# Designing a minibinder against a Shewanella plasmid stabilization protein

The target, a plasmid stabilization system protein from Shewanella: MSVVKLEYTKTFEDTVNSAISHYSQWNEEIAVIERIEAVIDAFEVSVMQNPLSHSLCQELVELGVTQVRHAIKEDFRILYEVSYVSGEVLITVLLFLSQRQSIQNQLINHCLVYK

The starting design, a minibinder of 94 residues: DDKMLAYRLRRAARVVRMFARGYRIEDVEVYPRRDPNGIDYIQTVLFLRHIADPSRYAEITIDLDEHGRISVEFADSAGLVLEIRFGVDPDDNN

Co-folded model of the target and the binder:
Amino acid sequence: MSVVKLEYTKTFEDTVNSAISHYSQWNEEIAVIERIEAVIDAFEVSVMQNPLSHSLCQELVELGVTQVRHAIKEDFRILYEVSYVSGEVLITVLLFLSQRQSIQNQLINHCLVYK
Amino acid sequence: DDKMLAYRLRRAARVVRMFARGYRIEDVEVYPRRDPNGIDYIQTVLFLRHIADPSRYAEITIDLDEHGRISVEFADSAGLVLEIRFGVDPDDNN
């Protein structure tokens, strides 16, 4: 038996919606939504198959946070962590960021308020 | 609240489509439920049969609770269980 659980935090959902709002200033909202949802779809497939398939986020490792991984797809990065609870794999998805956003700034805005 | 629920429903639909790939739906059941903490939810169960191999079957269970949280679980005849949950608050009951 193999059990893999993936949880999207409210913070992640907020950052996805912030990204949609941001990019819709220059693009059709429907096109922005489809692009971002395709990124999330690909993330879901990869991490459900192999939760450890993406590297540790080096920016966070340098700050002493050693368990956060990032999945990079197109211009976006999805930050998540993997834990093992009662013999099950739990993937907790933390943030949706553009590649150009500073991780430090986003930590101030989102992660330091509590994930 | 309504905007976040719409987002979660759109995401859940895409997850259901991904989980159901290669299967046909044979039956659907819908249950009103209440969890041990007293939270009401509606549970929808999709019963799936593999298109190419009738010995393979699965179930997709979709829970939507009164607070707008959604979970989607896939469980197949080989014992694989995949679950995706939306709207999780790490500090809530954890």

The site has two parts. The binder's strand 5 and the following loop pair, backbone to backbone, with the target strand running from S2 to T9. The binder's helix 1 faces acidic target helices bearing E13, E37, D41 and E44.

All structures and changes in binding here come from computer prediction, with nothing measured at the bench. Each trial alters the incumbent, the best design so far, and is compared with it. Substitutions are always in the binder.

## Helix 1 and the paired strand

Trial 1 makes R14D, F19H and G87S. R14 forms salt bridges with target E34, E37 and D41, F19 rests on target M48, and the G87 backbone hydrogen-bonds to target Y8 and E13. The modelled interaction gets much weaker. The pose changes, and none of the new residues holds a steady contact. An aspartate facing acids is probably repelled, though the other substitutions may contribute.

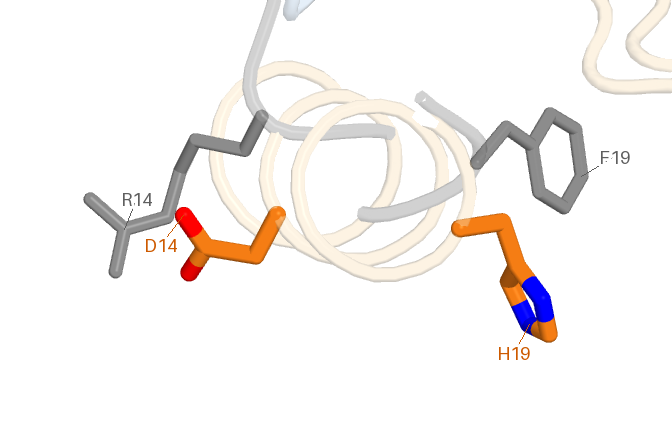
R14D and F19H on superimposed binders, with old side chains gray and new ones orange; target residues, blue in other close-ups, are not drawn. In every panel, a dashed line is a polar contact in that particular model; the text follows the consensus of the predictions, so the two can differ.

Trial 2 combines M4P, F19Y, R85A and V88R. M4 touches target E13 and F19 target M48, while R85 and V88 lie against target E7, R85 with a salt bridge. The result is a far weaker modelled interaction. Backbone pairing survives, but A85 loses E7, P4 loses E13 and Y19 only grazes M48. Proline may also disturb helix 1.

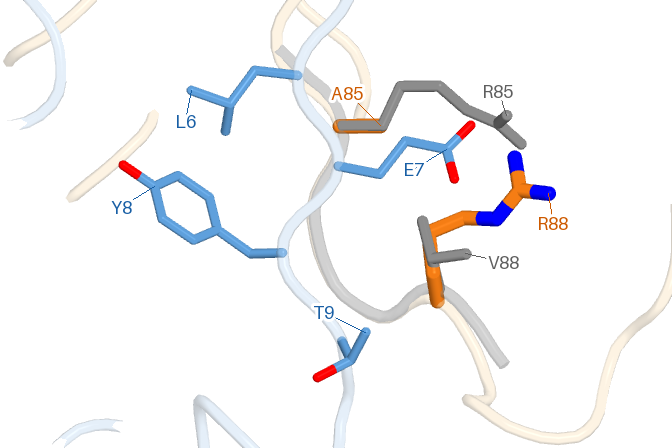
V88R and R85A beside target L6, E7, Y8 and T9.

Trial 3 brings D27G, L80N, L82M and D91N. L80 brushes target S2, L82 sits against target V4 and M48, and neither aspartate has a steady contact. The modelled interaction gets stronger, and all four substitutions enter the incumbent. N80 hydrogen-bonds to the backbone of target M1 and S2, while M82 keeps M48. A polar side chain may suit this chain end, but its effect is not isolated.

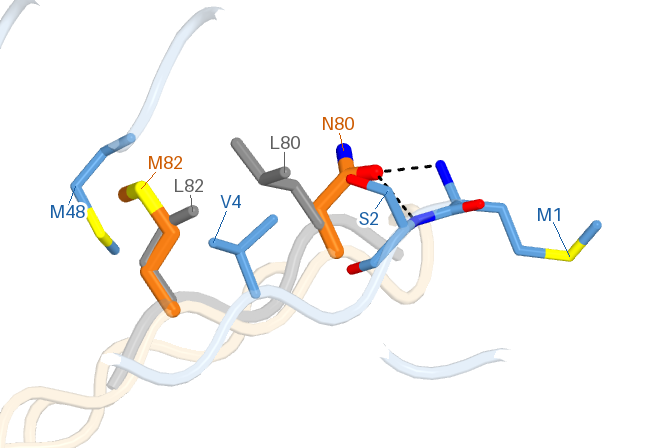
L82M and L80N with target M1, S2, V4 and M48.

Trial 4 tests V15Y, A78M and I84Y. V15 and A78 lightly touch target E44 and M1, respectively, and I84 nestles among target L6, Y8 and E44. This greatly weakens the modelled interaction. Y15 gains a hydrogen bond to E44, while Y84 trades Y8 and E44 for target M48. The rings may be too bulky where helix and strand meet.

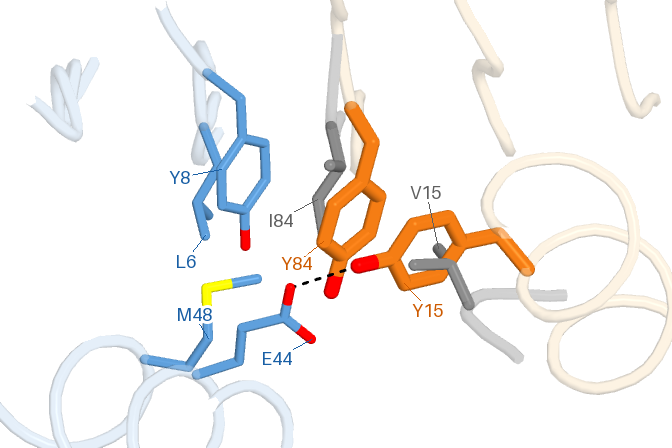
I84Y and V15Y among target L6, Y8, E44 and M48.

Trial 5 makes M4T, N80L, R85Q and F86W. On the target, M4 touches E13 and D14, N80 bonds to M1 and S2, R85 pairs with E7, and F86 leans on Y8. The modelled interaction is about unchanged, so the incumbent stays. W86 keeps Y8 and Q85 keeps its backbone bonds, but the other contacts largely fade. Apparently neither the N80 hydrogen bonds nor the R85 salt bridge is essential.

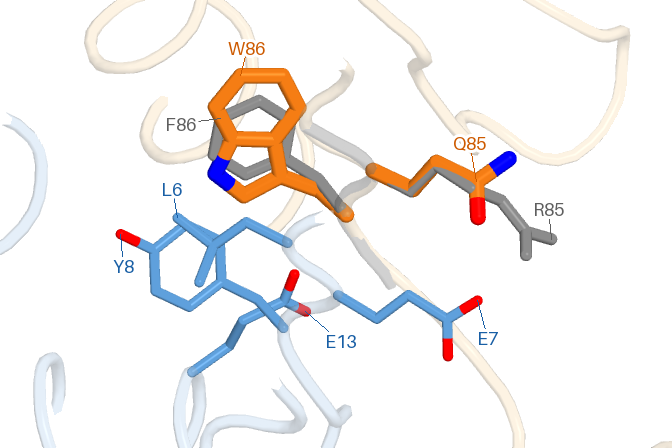
R85Q and F86W near target L6, E7, Y8 and E13.

## The periphery and the surface around target Y8

Trial 6 introduces R17E, A75T and N93S, all at positions without steady target contact. A stronger modelled interaction follows, and the three are carried forward. The new residues also stay clear of the target, although binder R11 now leans on target E37. The contacts do not clearly explain the gain.

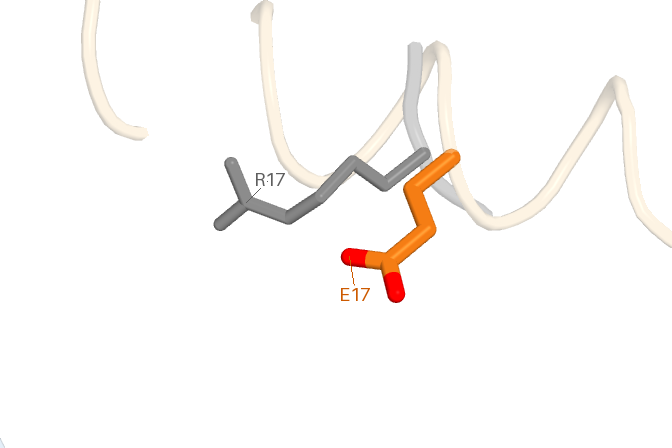
R17E, with no target residue near enough to draw.

Trial 7 tries E59T, E73R and F86Y. Of the old residues, only F86 engages the target, at Y8. The modelled interaction holds level, and the incumbent is retained. Y86 still lies against Y8, as tryptophan does, suggesting that this position accepts various aromatic rings.

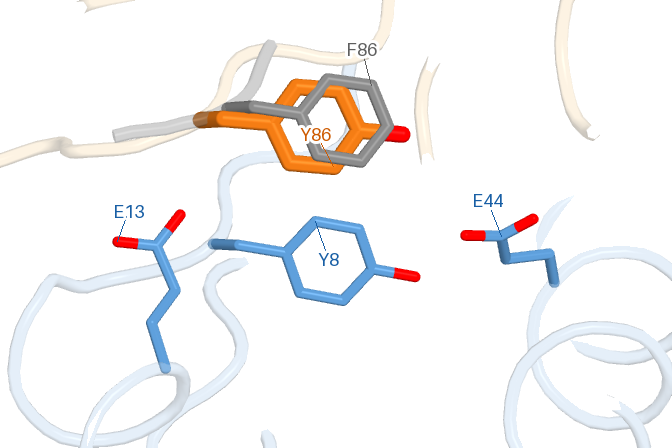
F86Y with target Y8, E13 and E44.

Trial 8 combines R8N, A78Y, N80L and I84F. On the target, R8 forms a salt bridge with E13, A78 skims M1, N80 bonds to S2, and I84 contacts L6, Y8 and E44. The modelled interaction weakens sharply. N8 offers E13 only a hydrogen bond. F84 adds target M48, yet binder G87 loses its backbone bond to Y8. Lost charge pairing or crowding at position 84 could be responsible.

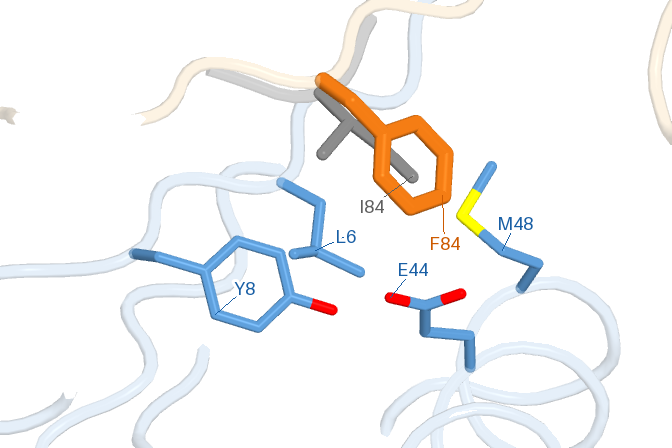
I84F among target L6, Y8, E44 and M48.

## The acidic helices and the strand beside them

Trial 9 makes R8V, R10K, R11K and V88I. R8 pairs with target E13, R10 with target E37, and R11 with target D41 and E44 while lying across E37 and I40. V88 touches target E7. The modelled interaction becomes much weaker. I88 keeps its contacts and K11 its salt bridges, but K11 shifts toward target Y8, V8 scarcely reaches E13, and K10 loses E37. Arginine's reach and shape may matter as well as its charge.

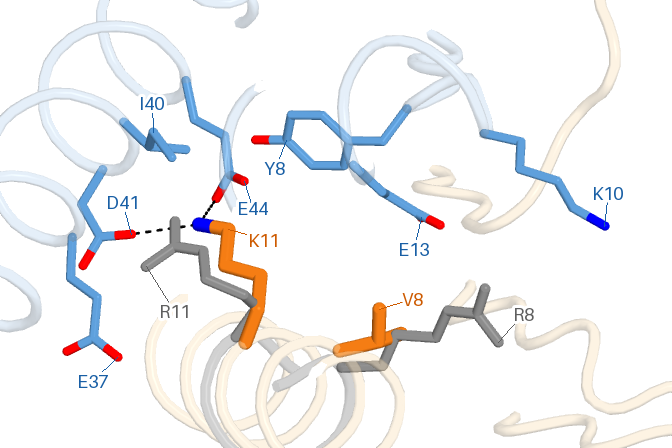
R11K and R8V with target Y8, E13, E37, I40, D41 and E44.

Trial 10 tests H50N, E73R, N80L and M82Q. H50 and E73 lack steady contacts, N80 bonds to target S2, and M82 rests on target M48. The modelled interaction comes out weaker. L80 loses the bond, while Q82 still meets M48. Since N80L and E73R also appear in neutral trials, suspicion falls on polar glutamine against methionine, or on an indirect effect of H50N.

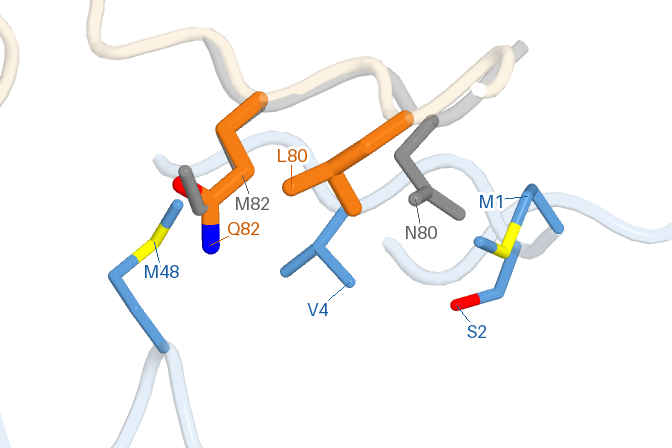
M82Q and N80L beside target M1, S2, V4 and M48.

Trial 11 brings Y7I, R10K, F19V and A78I. Y7 covers target E13 and V16, R10 pairs with target E37, and F19 and A78 make little or no contact. Here the modelled interaction is far weaker. The binder cannot be placed reliably, so new contacts are unknown. Losing both the ring and the arginine plausibly unseats helix 1.

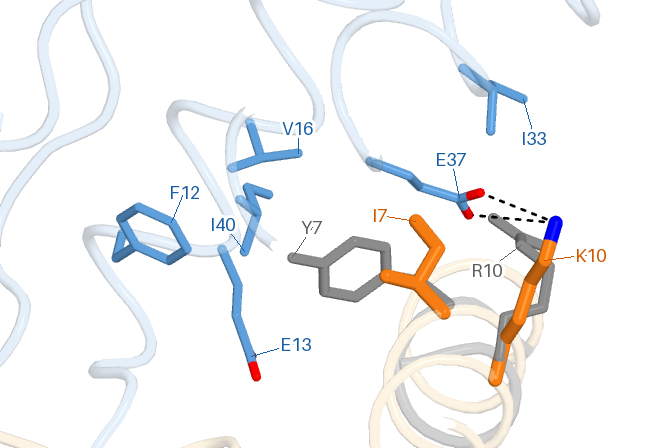
Y7I and R10K with target F12, E13, V16, I33, E37 and I40.

Trial 12 introduces R10F, R14H, G79Y and F86K. On the target, both arginines pair with E37, R14 also with D41, G79 brushes M1 and S2, and F86 contacts Y8. The modelled interaction weakens greatly, and the prediction yields no trustworthy arrangement. Removing positive charge opposite the acids is a likely cause, though the strand substitutions could also matter.

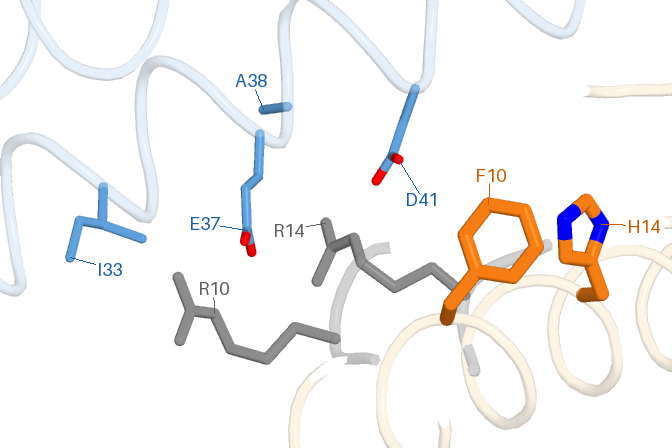
R14H and R10F, overlaid on the incumbent's pose, with target I33, E37, A38 and D41.

Trial 13 makes D35T, E73R and F86Y. F86 lies on target Y8, and the others have no steady partner. There is little change in the modelled interaction, and nothing is adopted. Y86 again keeps Y8, consistent with its hydroxyl being tolerated without clear benefit.

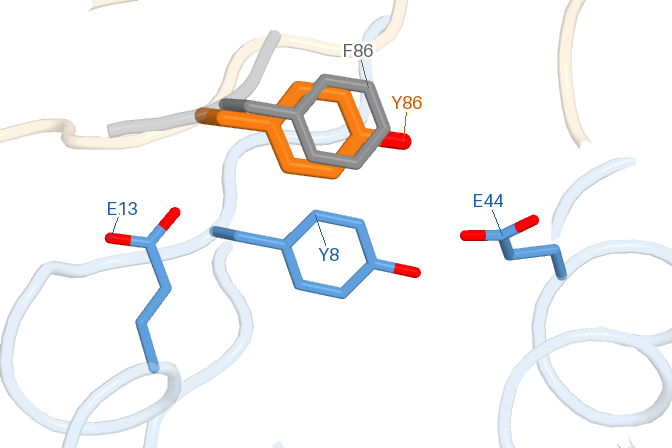
F86Y alongside target Y8, E13 and E44.

Trial 14 combines R10L, V15I and N94D. R10 pairs with target E37, V15 grazes target E44, and N94 has no steady contact. A much weaker modelled interaction results. L10 loses E37, and binder R11 no longer lies against it, while contacts at positions 15 and 94 are unchanged. This points to R10L, without isolating it.

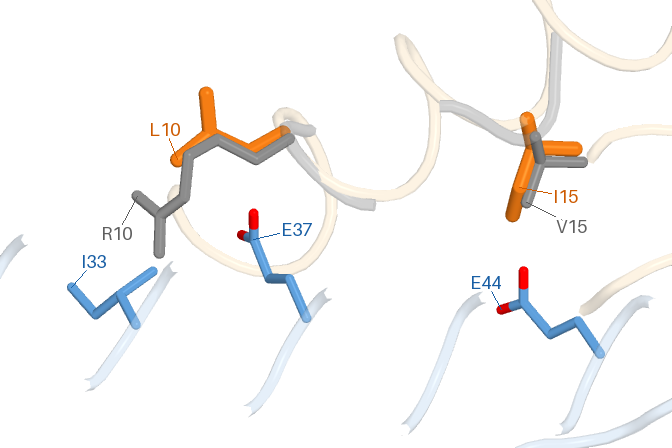
R10L and V15I near target I33, E37 and E44.

Trial 15 tests M4Q, M18L and E83A. The old side chains touch target E13, V45 and K5, respectively. The modelled interaction gets weaker. Q4 hydrogen-bonds to target D14 and N17 instead, while L18 and A83 preserve their contacts. These contacts leave the decline unexplained, although E83A does remove a negative charge near K5.

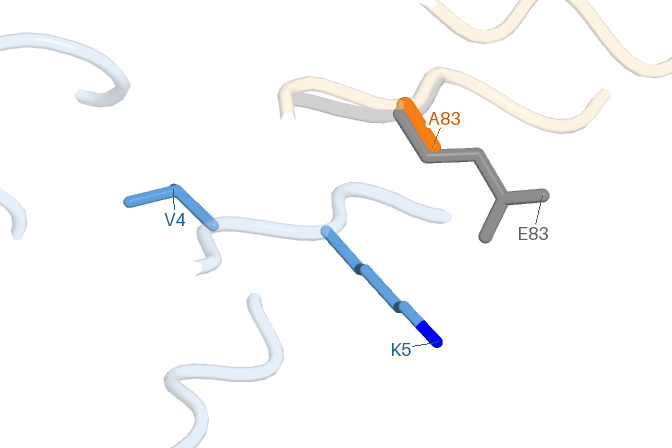
E83A beside target V4 and K5.

Trial 16 makes R10M, V15T, E83D and R85K. On the target, R10 pairs with E37, V15 skims E44, E83 touches K5, and R85 pairs with E7. The modelled interaction weakens. M10 and K85 still touch their acids but form no salt bridges, T15 loses contact, and D83 keeps its partners. Because R85Q is tolerated in trial 5, the lost charge at position 10 seems the likelier cost.

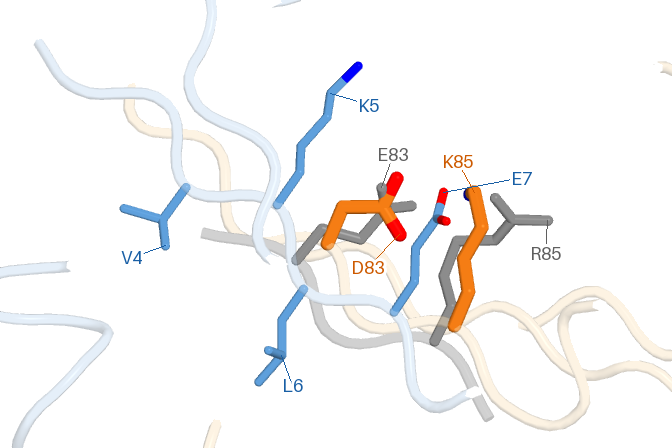
R85K and E83D with target V4, K5, L6 and E7.

## The whole interface

The best design is the incumbent from trial 6. It carries R17E, D27G, A75T, L80N, L82M, D91N and N93S, with a confidently predicted interface and a stronger modelled interaction than the start.

Its sequence: DDKMLAYRLRRAARVVEMFARGYRIEGVEVYPRRDPNGIDYIQTVLFLRHIADPSRYAEITIDLDEHGRISVEFTDSAGNVMEIRFGVDPNDSN

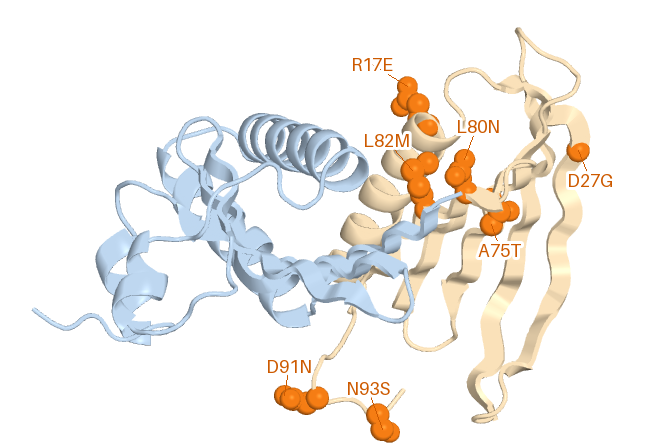
The final complex, target pale blue and binder pale orange, with side chains that differ from the start as orange spheres.

The predictions favor a binder that extends the target's sheet through the backbones of V81, E83, R85, G87 and V88. Along that strand they favor a hydrophobic residue at 82 against target M48, isoleucine at 84 against target L6 and Y8, and an aromatic ring at 86 against target Y8. The side chains of binder N80 and R85 appear replaceable.

On helix 1, the predictions favor Y7 against target E13 and V16, and arginines at 8, 10, 11 and 14 facing target E13, E37, D41 and E44. Every variant that replaces one of these arginines has a weaker modelled interaction, even with lysine. Since the substitutions come in groups, each preference remains an inference, but the changes to avoid appear to be removing those arginines, placing acid opposite acid, putting proline in helix 1 and crowding position 84 with a ring.